Substitutions in an antibody Fv against a bacterial DNA alkylation repair protein

The surface covered by this antibody Fv is a mostly helical patch of a bacterial DNA alkylation repair protein, where lysines and arginines lie among aromatic and aliphatic side chains. All structures here were generated by a model, and all effects on binding were predicted from them rather than measured.

Target sequence: MTLDDVLAQLEKAGSAQTRKTYGRHGITSPMFGVSYAVLGKLVKTIKVDQALAEALWATGNHDARILATPVP

Starting design: VH: QVQLQQSGAELSKPGASVKMSCKASGYSFIYNYMHWIKQRPGQGLEWIGYIEPYPGFIEYNQNFKDKATLTADKSSSTAYMELSSLTSEDSAVYYCARQDDKLDYWGQGTTLTVSS VL: DIQLTQSPSSLAVSAGDNVTMSCKSSQSLYDSEDNIDYLAWYQQKPGQSPKLLIYWASNRYSGVPDRFTGSGSGTDFTLTISRVQVEDLAIYYCHQGADYSTFGGGTKLEIK

The two are predicted to dock like this:
């Protein structure tokens, strides 16, 4: 799955409601607004290899960076 | 099968504290919001707050910010709520409820009785 | 600080009747970017935990009979129960998730 394909899925999964909620917790980086609940579902369907992880991190986007990092 | 199993009934004295638990199974506990809701006998539902176990985000209803403390143990998939400085007004059933994009699974409730 | 006002506070109807109850919000629950009204309906039968019926104003939750219908937008919302059955005896709550979380005061439905 390409970087552009993953970013499109993140954008589609984002919401203004989640951006509002996470903004209250002080997140200031750019984001689509994908909750950890939704990211957890995406992690199960998107296999992020090392090259894709580095590309996601380099975007500077909050949701992309979470997807790029291992989470328990 | 999503299940939320809450701890048993509590009997407490005024001024004490109590900590109740909500053990989750059947879904990714750490990625989903866990809400707590109060219902006094014969009364409606009152939202207390939520915790998002990872990354550790917590929000409270202003009416409960000095009353309730929400925590989670990610390794045991268990959410906790501690109520402090108990009064008779704290006697209620307390529910935990899971949210992904909707608040859809509720525990069975924990009954707290604060006796004088 | 969004307030939800439900009406009536209680009603009694005969089995087979159609029932309508109202939830009014002090502020709009509609988000134009998401195109979602963040309003839900819950059913609480005696001695039980609440159960989700309707989310996002009009979407029926999985397993909910089609005689339950949510409608409305913005500040005015309605739950309709067609051909009410004895098992529909419950208190019905609306809930908003647009700004923090709030429950309405409930509408008690009795079957006479």

Binder residues are marked VH or VL, and all others belong to the target. Numbering runs sequentially along each chain and follows no antibody scheme. At the start, the VH loops lay over Y22, H25, Y36 and V71, while the VL loops covered the stretch from S15 to R24. Each variant was built on the running best and compared with it.

Once VH Y54L was introduced in CDR-H2, the Fv became a tighter predicted binder and the new running best. Leucine lay against Y36 and V71 as tyrosine had, although VH Y31 lost a hydrogen bond to the P72 backbone. A compact aliphatic side chain may suit this nonpolar spot better than a large ring.

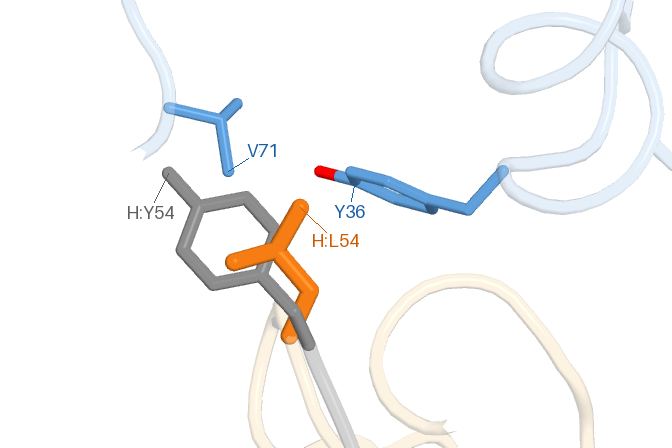
VH Y54L beside target Y36 and V71, with the old side chain gray, the new one orange and target residues blue. Throughout, dashed lines are the polar contacts of just the one model drawn; the text counts only contacts that most of the models share.

The predicted effect of VH Y50D + VL D34F on binding was strongly negative, and both were discarded. VH Y50 in CDR-H2 had hydrogen-bonded to H25, and VL D34 in CDR-L1 to the backbone of A16 and Q17. A phenylalanine side chain cannot make such bonds, but the variant could not be placed reliably on the target, so the cause remained uncertain.

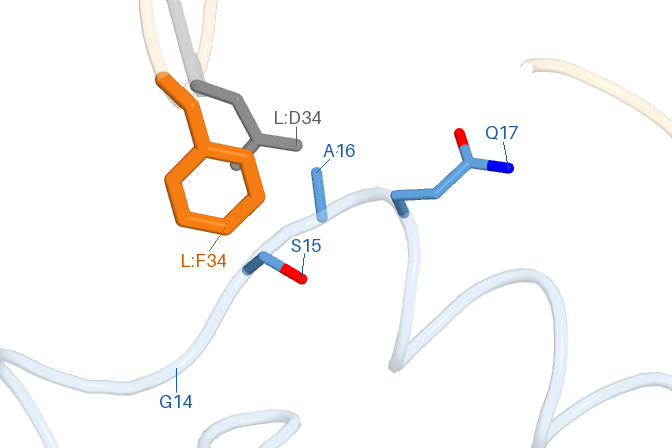
VL D34F laid onto the earlier design's pose, beside target G14, S15, A16 and Q17.

The VH Y33L + VH I58H variant's predicted affinity stayed about level with the running best, which was retained. In CDR-H1, VH Y33 had only grazed T21 and Y22, and leucine made no lasting contact. VH position 58 brushed H25 with either side chain, while VH E52 stopped packing against Y22. Neither substituted residue appeared to contribute much in this setting.

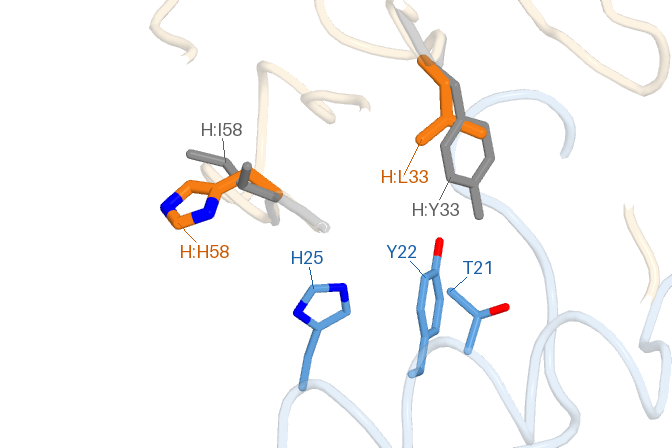
VH Y33L + VH I58H near target T21, Y22 and H25.

With VH F57L + VH I58T + VL D34Q, the Fv was predicted to bind neither more tightly nor more weakly, and none was kept. Leucine preserved the phenylalanine's contacts with Y22 and H25 but missed I27. VH T58 gained a backbone hydrogen bond to H25, while VH Y50 lost its own bond there. The longer glutamine bonded to the backbone of K12 and G14 instead of A16 and Q17. These exchanges may have roughly cancelled.

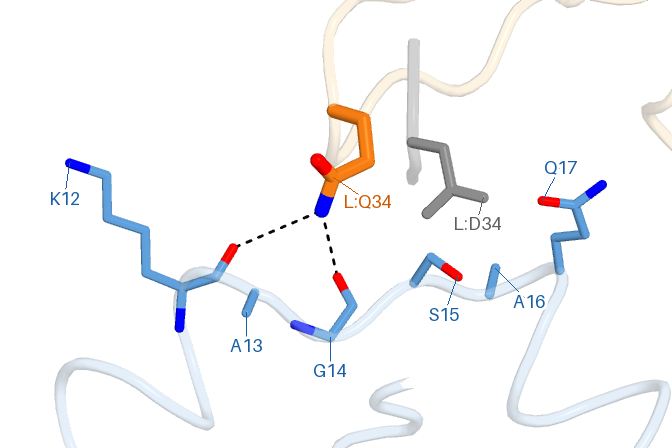
VL D34Q beside target residues K12 through Q17.

VL E33D + VL Y38L, both in CDR-L1, had a strongly negative computed effect and were dropped. VL E33 had formed a salt bridge with R19, and VL Y38 had rested against Q17. Aspartate keeps the charge with less reach, and leucine lacks the ring's broad face. Either might matter, though there was no trustworthy pose to check.

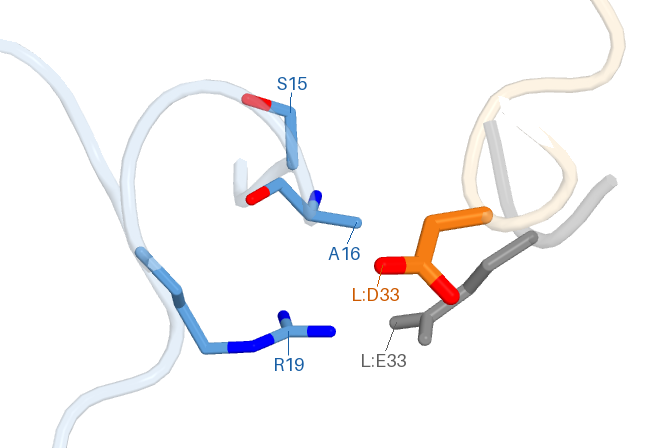
VL E33D laid onto the earlier design's pose, near target S15, A16 and R19.

The expected affinity of VH E52I + VH P55E + VL D37N rose above the running best, and all three were carried forward. In CDR-H2, isoleucine gave up glutamate's hydrogen bond to Y22 but stayed against Y36. The new glutamate at VH 55 kept proline's contact with Y36 and added a hydrogen bond to H62. VH L54 also reached I66, although VH D100 lost its salt bridge to K41. VL position 37 made no stable contact in either form. The loop's polar and nonpolar groups may now have matched the target better, but no substitution was tested alone.

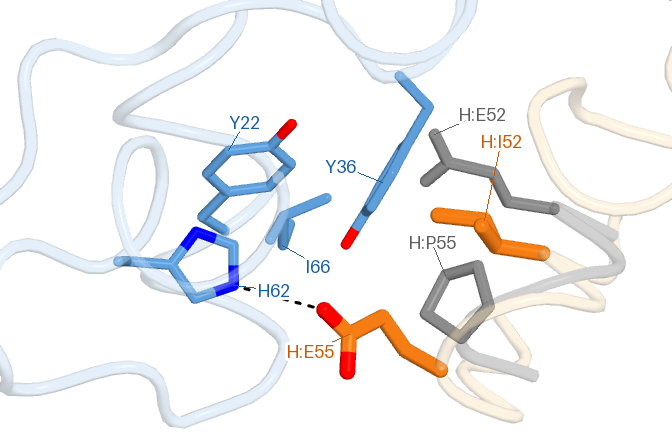
VH E52I + VH P55E among target Y22, Y36, H62 and I66.

Once VH E55I + VH F57I were introduced, the Fv became a much weaker binder in the model, so they were set aside. VH I55 still met Y36 but could not hydrogen-bond to H62, and VH I57 kept H25 but lost I27. VH Y50 also parted from H25. Since losing I27 had been tolerated earlier, the missing polar contacts seemed the likelier cost.

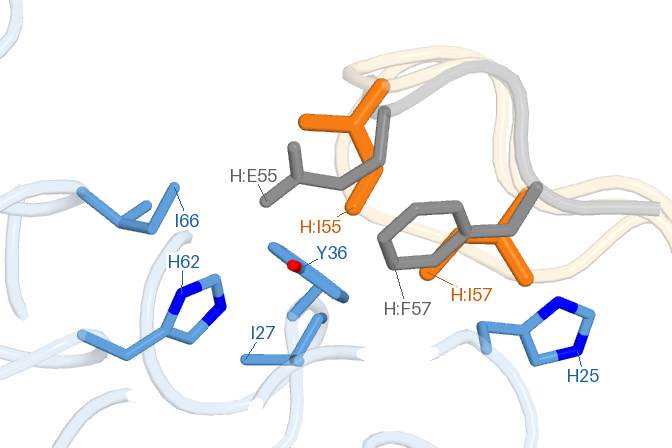
VH E55I + VH F57I with target H25, I27, Y36 and H62.

The modelled effect of VH Y31R + VH L54P was sharply negative, leaving the running best unchanged. In CDR-H1, arginine preserved much of tyrosine's packing and its backbone bond with A37, but not the hydrogen bond to the V71 backbone. Proline touched Y36 without reaching I66. It may also have bent CDR-H2, since VH Y50 lost hold of H25.

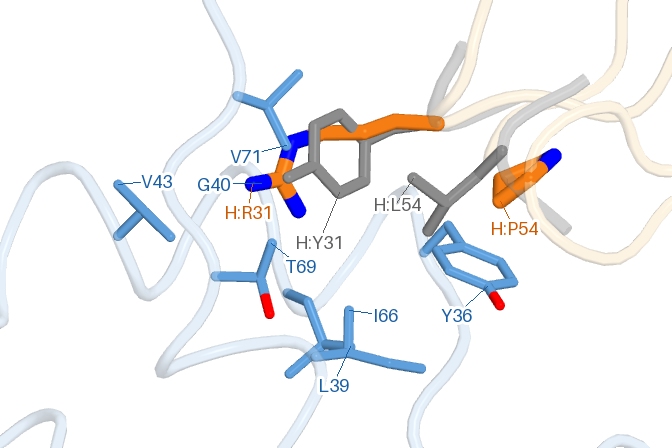
VH Y31R + VH L54P near target Y36, G40, I66 and V71.

The VH K102I + VL Y100E variant's predicted affinity climbed above the running best, which it replaced. VH position 102 in CDR-H3 had no persistent target contact before or after. In CDR-L3, tyrosine had leaned on R24, whereas glutamate only skimmed it, and VL D99 lost its salt bridge to K20. The contacts did not explain the gain, though a more negative Fv might suit this basic patch.

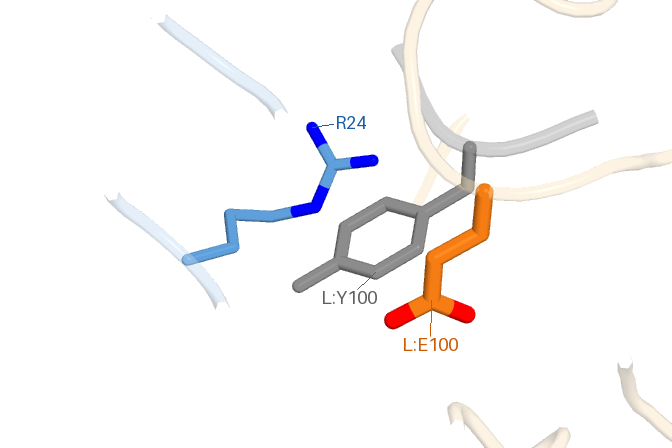
VL Y100E next to target R24.

With VH I52W + VH D100V + VL D99Y, the Fv became a far weaker predicted binder, and the set was rejected. No dependable pose emerged. Tryptophan may have been too bulky where isoleucine met Y36, and tyrosine could not replace the salt bridge from VL D99 to R24. VH D100 had been only lightly in touch with A37.

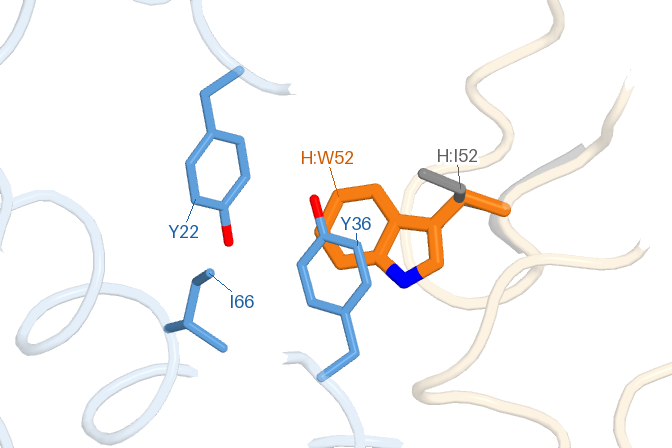
VH I52W near target Y22, Y36 and I66.

The effect of VH Y33S + VH D101M on computed binding was strongly negative, and neither was kept. VH Y33 had by then settled against T21 and Y36, and VH D101 in CDR-H3 had hydrogen-bonded to S35. Neither replacement engaged the target steadily, and VH E55 lost its bonds to Y36 and H62. A restored salt bridge between VH D100 and K41 apparently could not compensate.

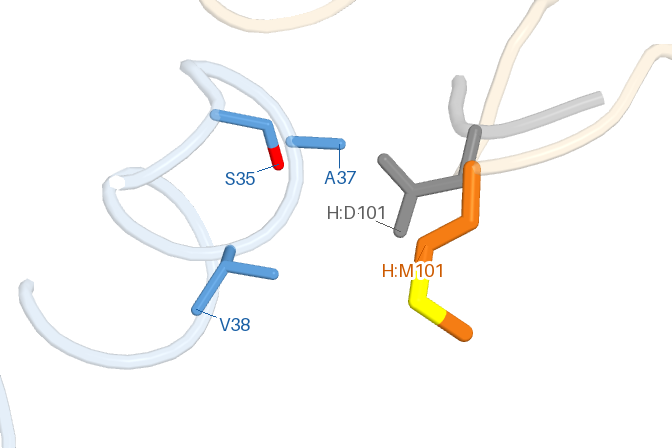
VH D101M beside target S35, A37 and V38.

The VH L54D variant's expected affinity sank far below the running best, so leucine stayed. Aspartate still touched Y36 but lost I66, and the neighbouring bond from VH E55 to H62 disappeared. This single substitution suggested that a carboxylate is costly here, probably because it must shed water against a nonpolar surface and sits beside another acid.

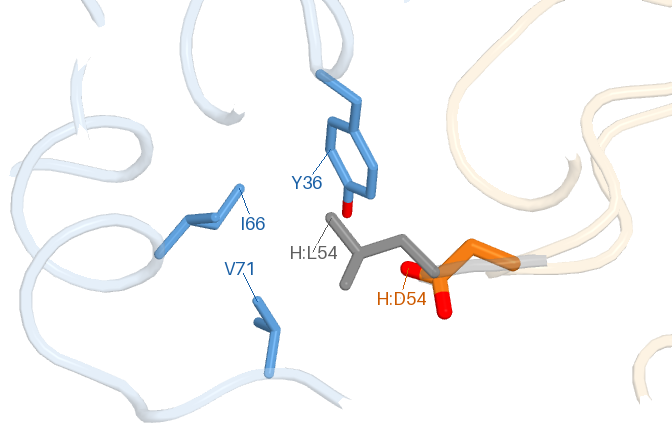
VH L54D with target Y36, I66 and V71.

Once VH D101Y + VL E100R were introduced, predicted binding became much weaker, and the pair was discarded. Tyrosine lost aspartate's hydrogen bond to S35, while arginine lay against R24, bringing like charges together. The bonds from VH E55 to H62 and from the VL A98 backbone to Q17 also went. Lost bonding and repulsion were both plausible causes.

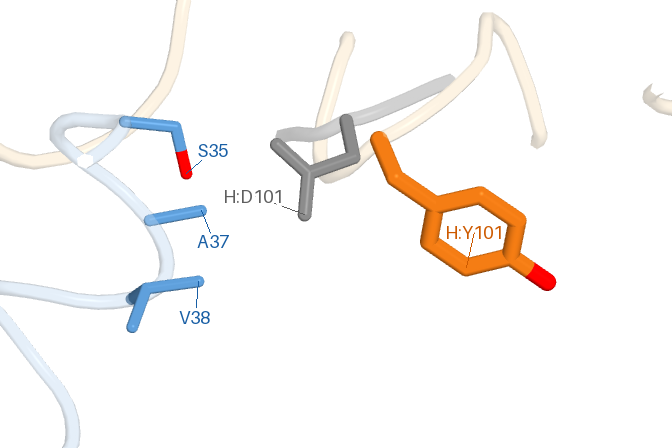
VH D101Y beside target S35, A37 and V38.

The predicted effect of VH S28F + VL A98D was roughly neutral, and the running best stood. In CDR-H1, phenylalanine covered G40 and K44, where serine had scarcely reached K44. In CDR-L3, aspartate traded alanine's backbone bonds to Q17 and K20 for a salt bridge with K20 and a backbone bond to R24. VL G97 also lost its bond to Q17, so the gains may merely have offset the losses.

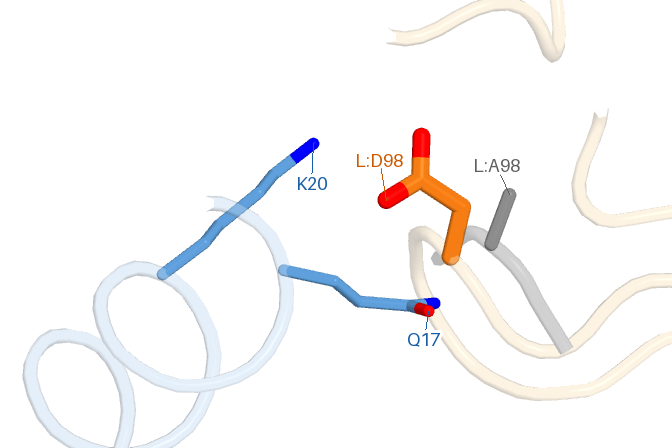
VL A98D near target Q17 and K20.

The VH Y50N + VL E100Y variant's modelled affinity rose above the running best, and both substitutions were kept. Asparagine gave up tyrosine's packing and hydrogen bond with H25, but VH Y33 took over both roles, and VH E59 also met H25. The restored VL Y100 lay against R24, which glutamate had only grazed. The smaller residue at VH 50 may have made room for its neighbours, although the two effects were not separated.

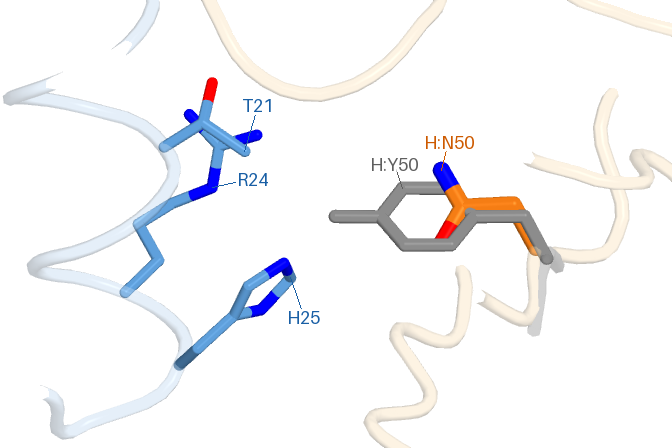
VH Y50N near target T21, R24 and H25.

That variant was the best overall and was predicted to bind far better than the start. It carried VH Y50N + VH E52I + VH Y54L + VH P55E + VH K102I + VL D37N.

Final design: VH: QVQLQQSGAELSKPGASVKMSCKASGYSFIYNYMHWIKQRPGQGLEWIGNIIPLEGFIEYNQNFKDKATLTADKSSSTAYMELSSLTSEDSAVYYCARQDDILDYWGQGTTLTVSS VL: DIQLTQSPSSLAVSAGDNVTMSCKSSQSLYDSEDNINYLAWYQQKPGQSPKLLIYWASNRYSGVPDRFTGSGSGTDFTLTISRVQVEDLAIYYCHQGADYSTFGGGTKLEIK

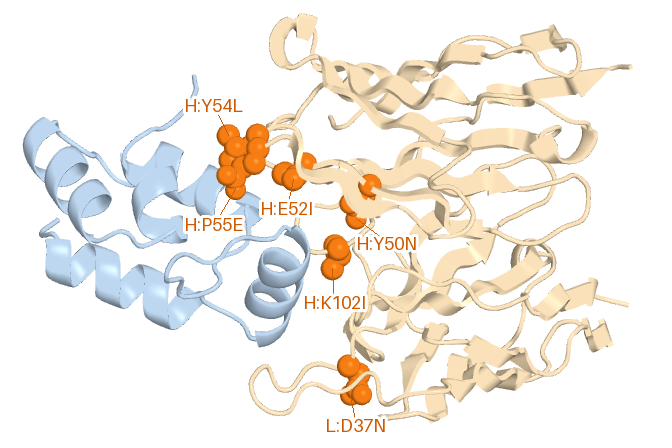
The final complex, with the target pale blue, the binder pale orange and side chains that differ from the start as orange spheres.

For this target, the predictions favor surrounding Y36 with aromatic and aliphatic side chains, supplied by VH Y31, VH Y33, VH I52 and VH L54. Leucine at VH 54, which also reached I66, has the clearest support. They favor hydrogen-bond partners nearby, with VH E55 for H62, VH D101 for S35 and a tyrosine for H25, although these were changed only in combinations. Along the basic stretch, the preferred design kept acidic VL E33 facing R19, VL D99 facing K20 and R24, and VL D34 at the backbone of A16 and Q17, with VL Y38 against Q17 and VL Y100 against R24.

The predictions argue against aspartate at VH 54 and, less directly, against proline there, great bulk at VH 52, large uncharged residues at VH 101 and a positive charge at VL 100 beside R24.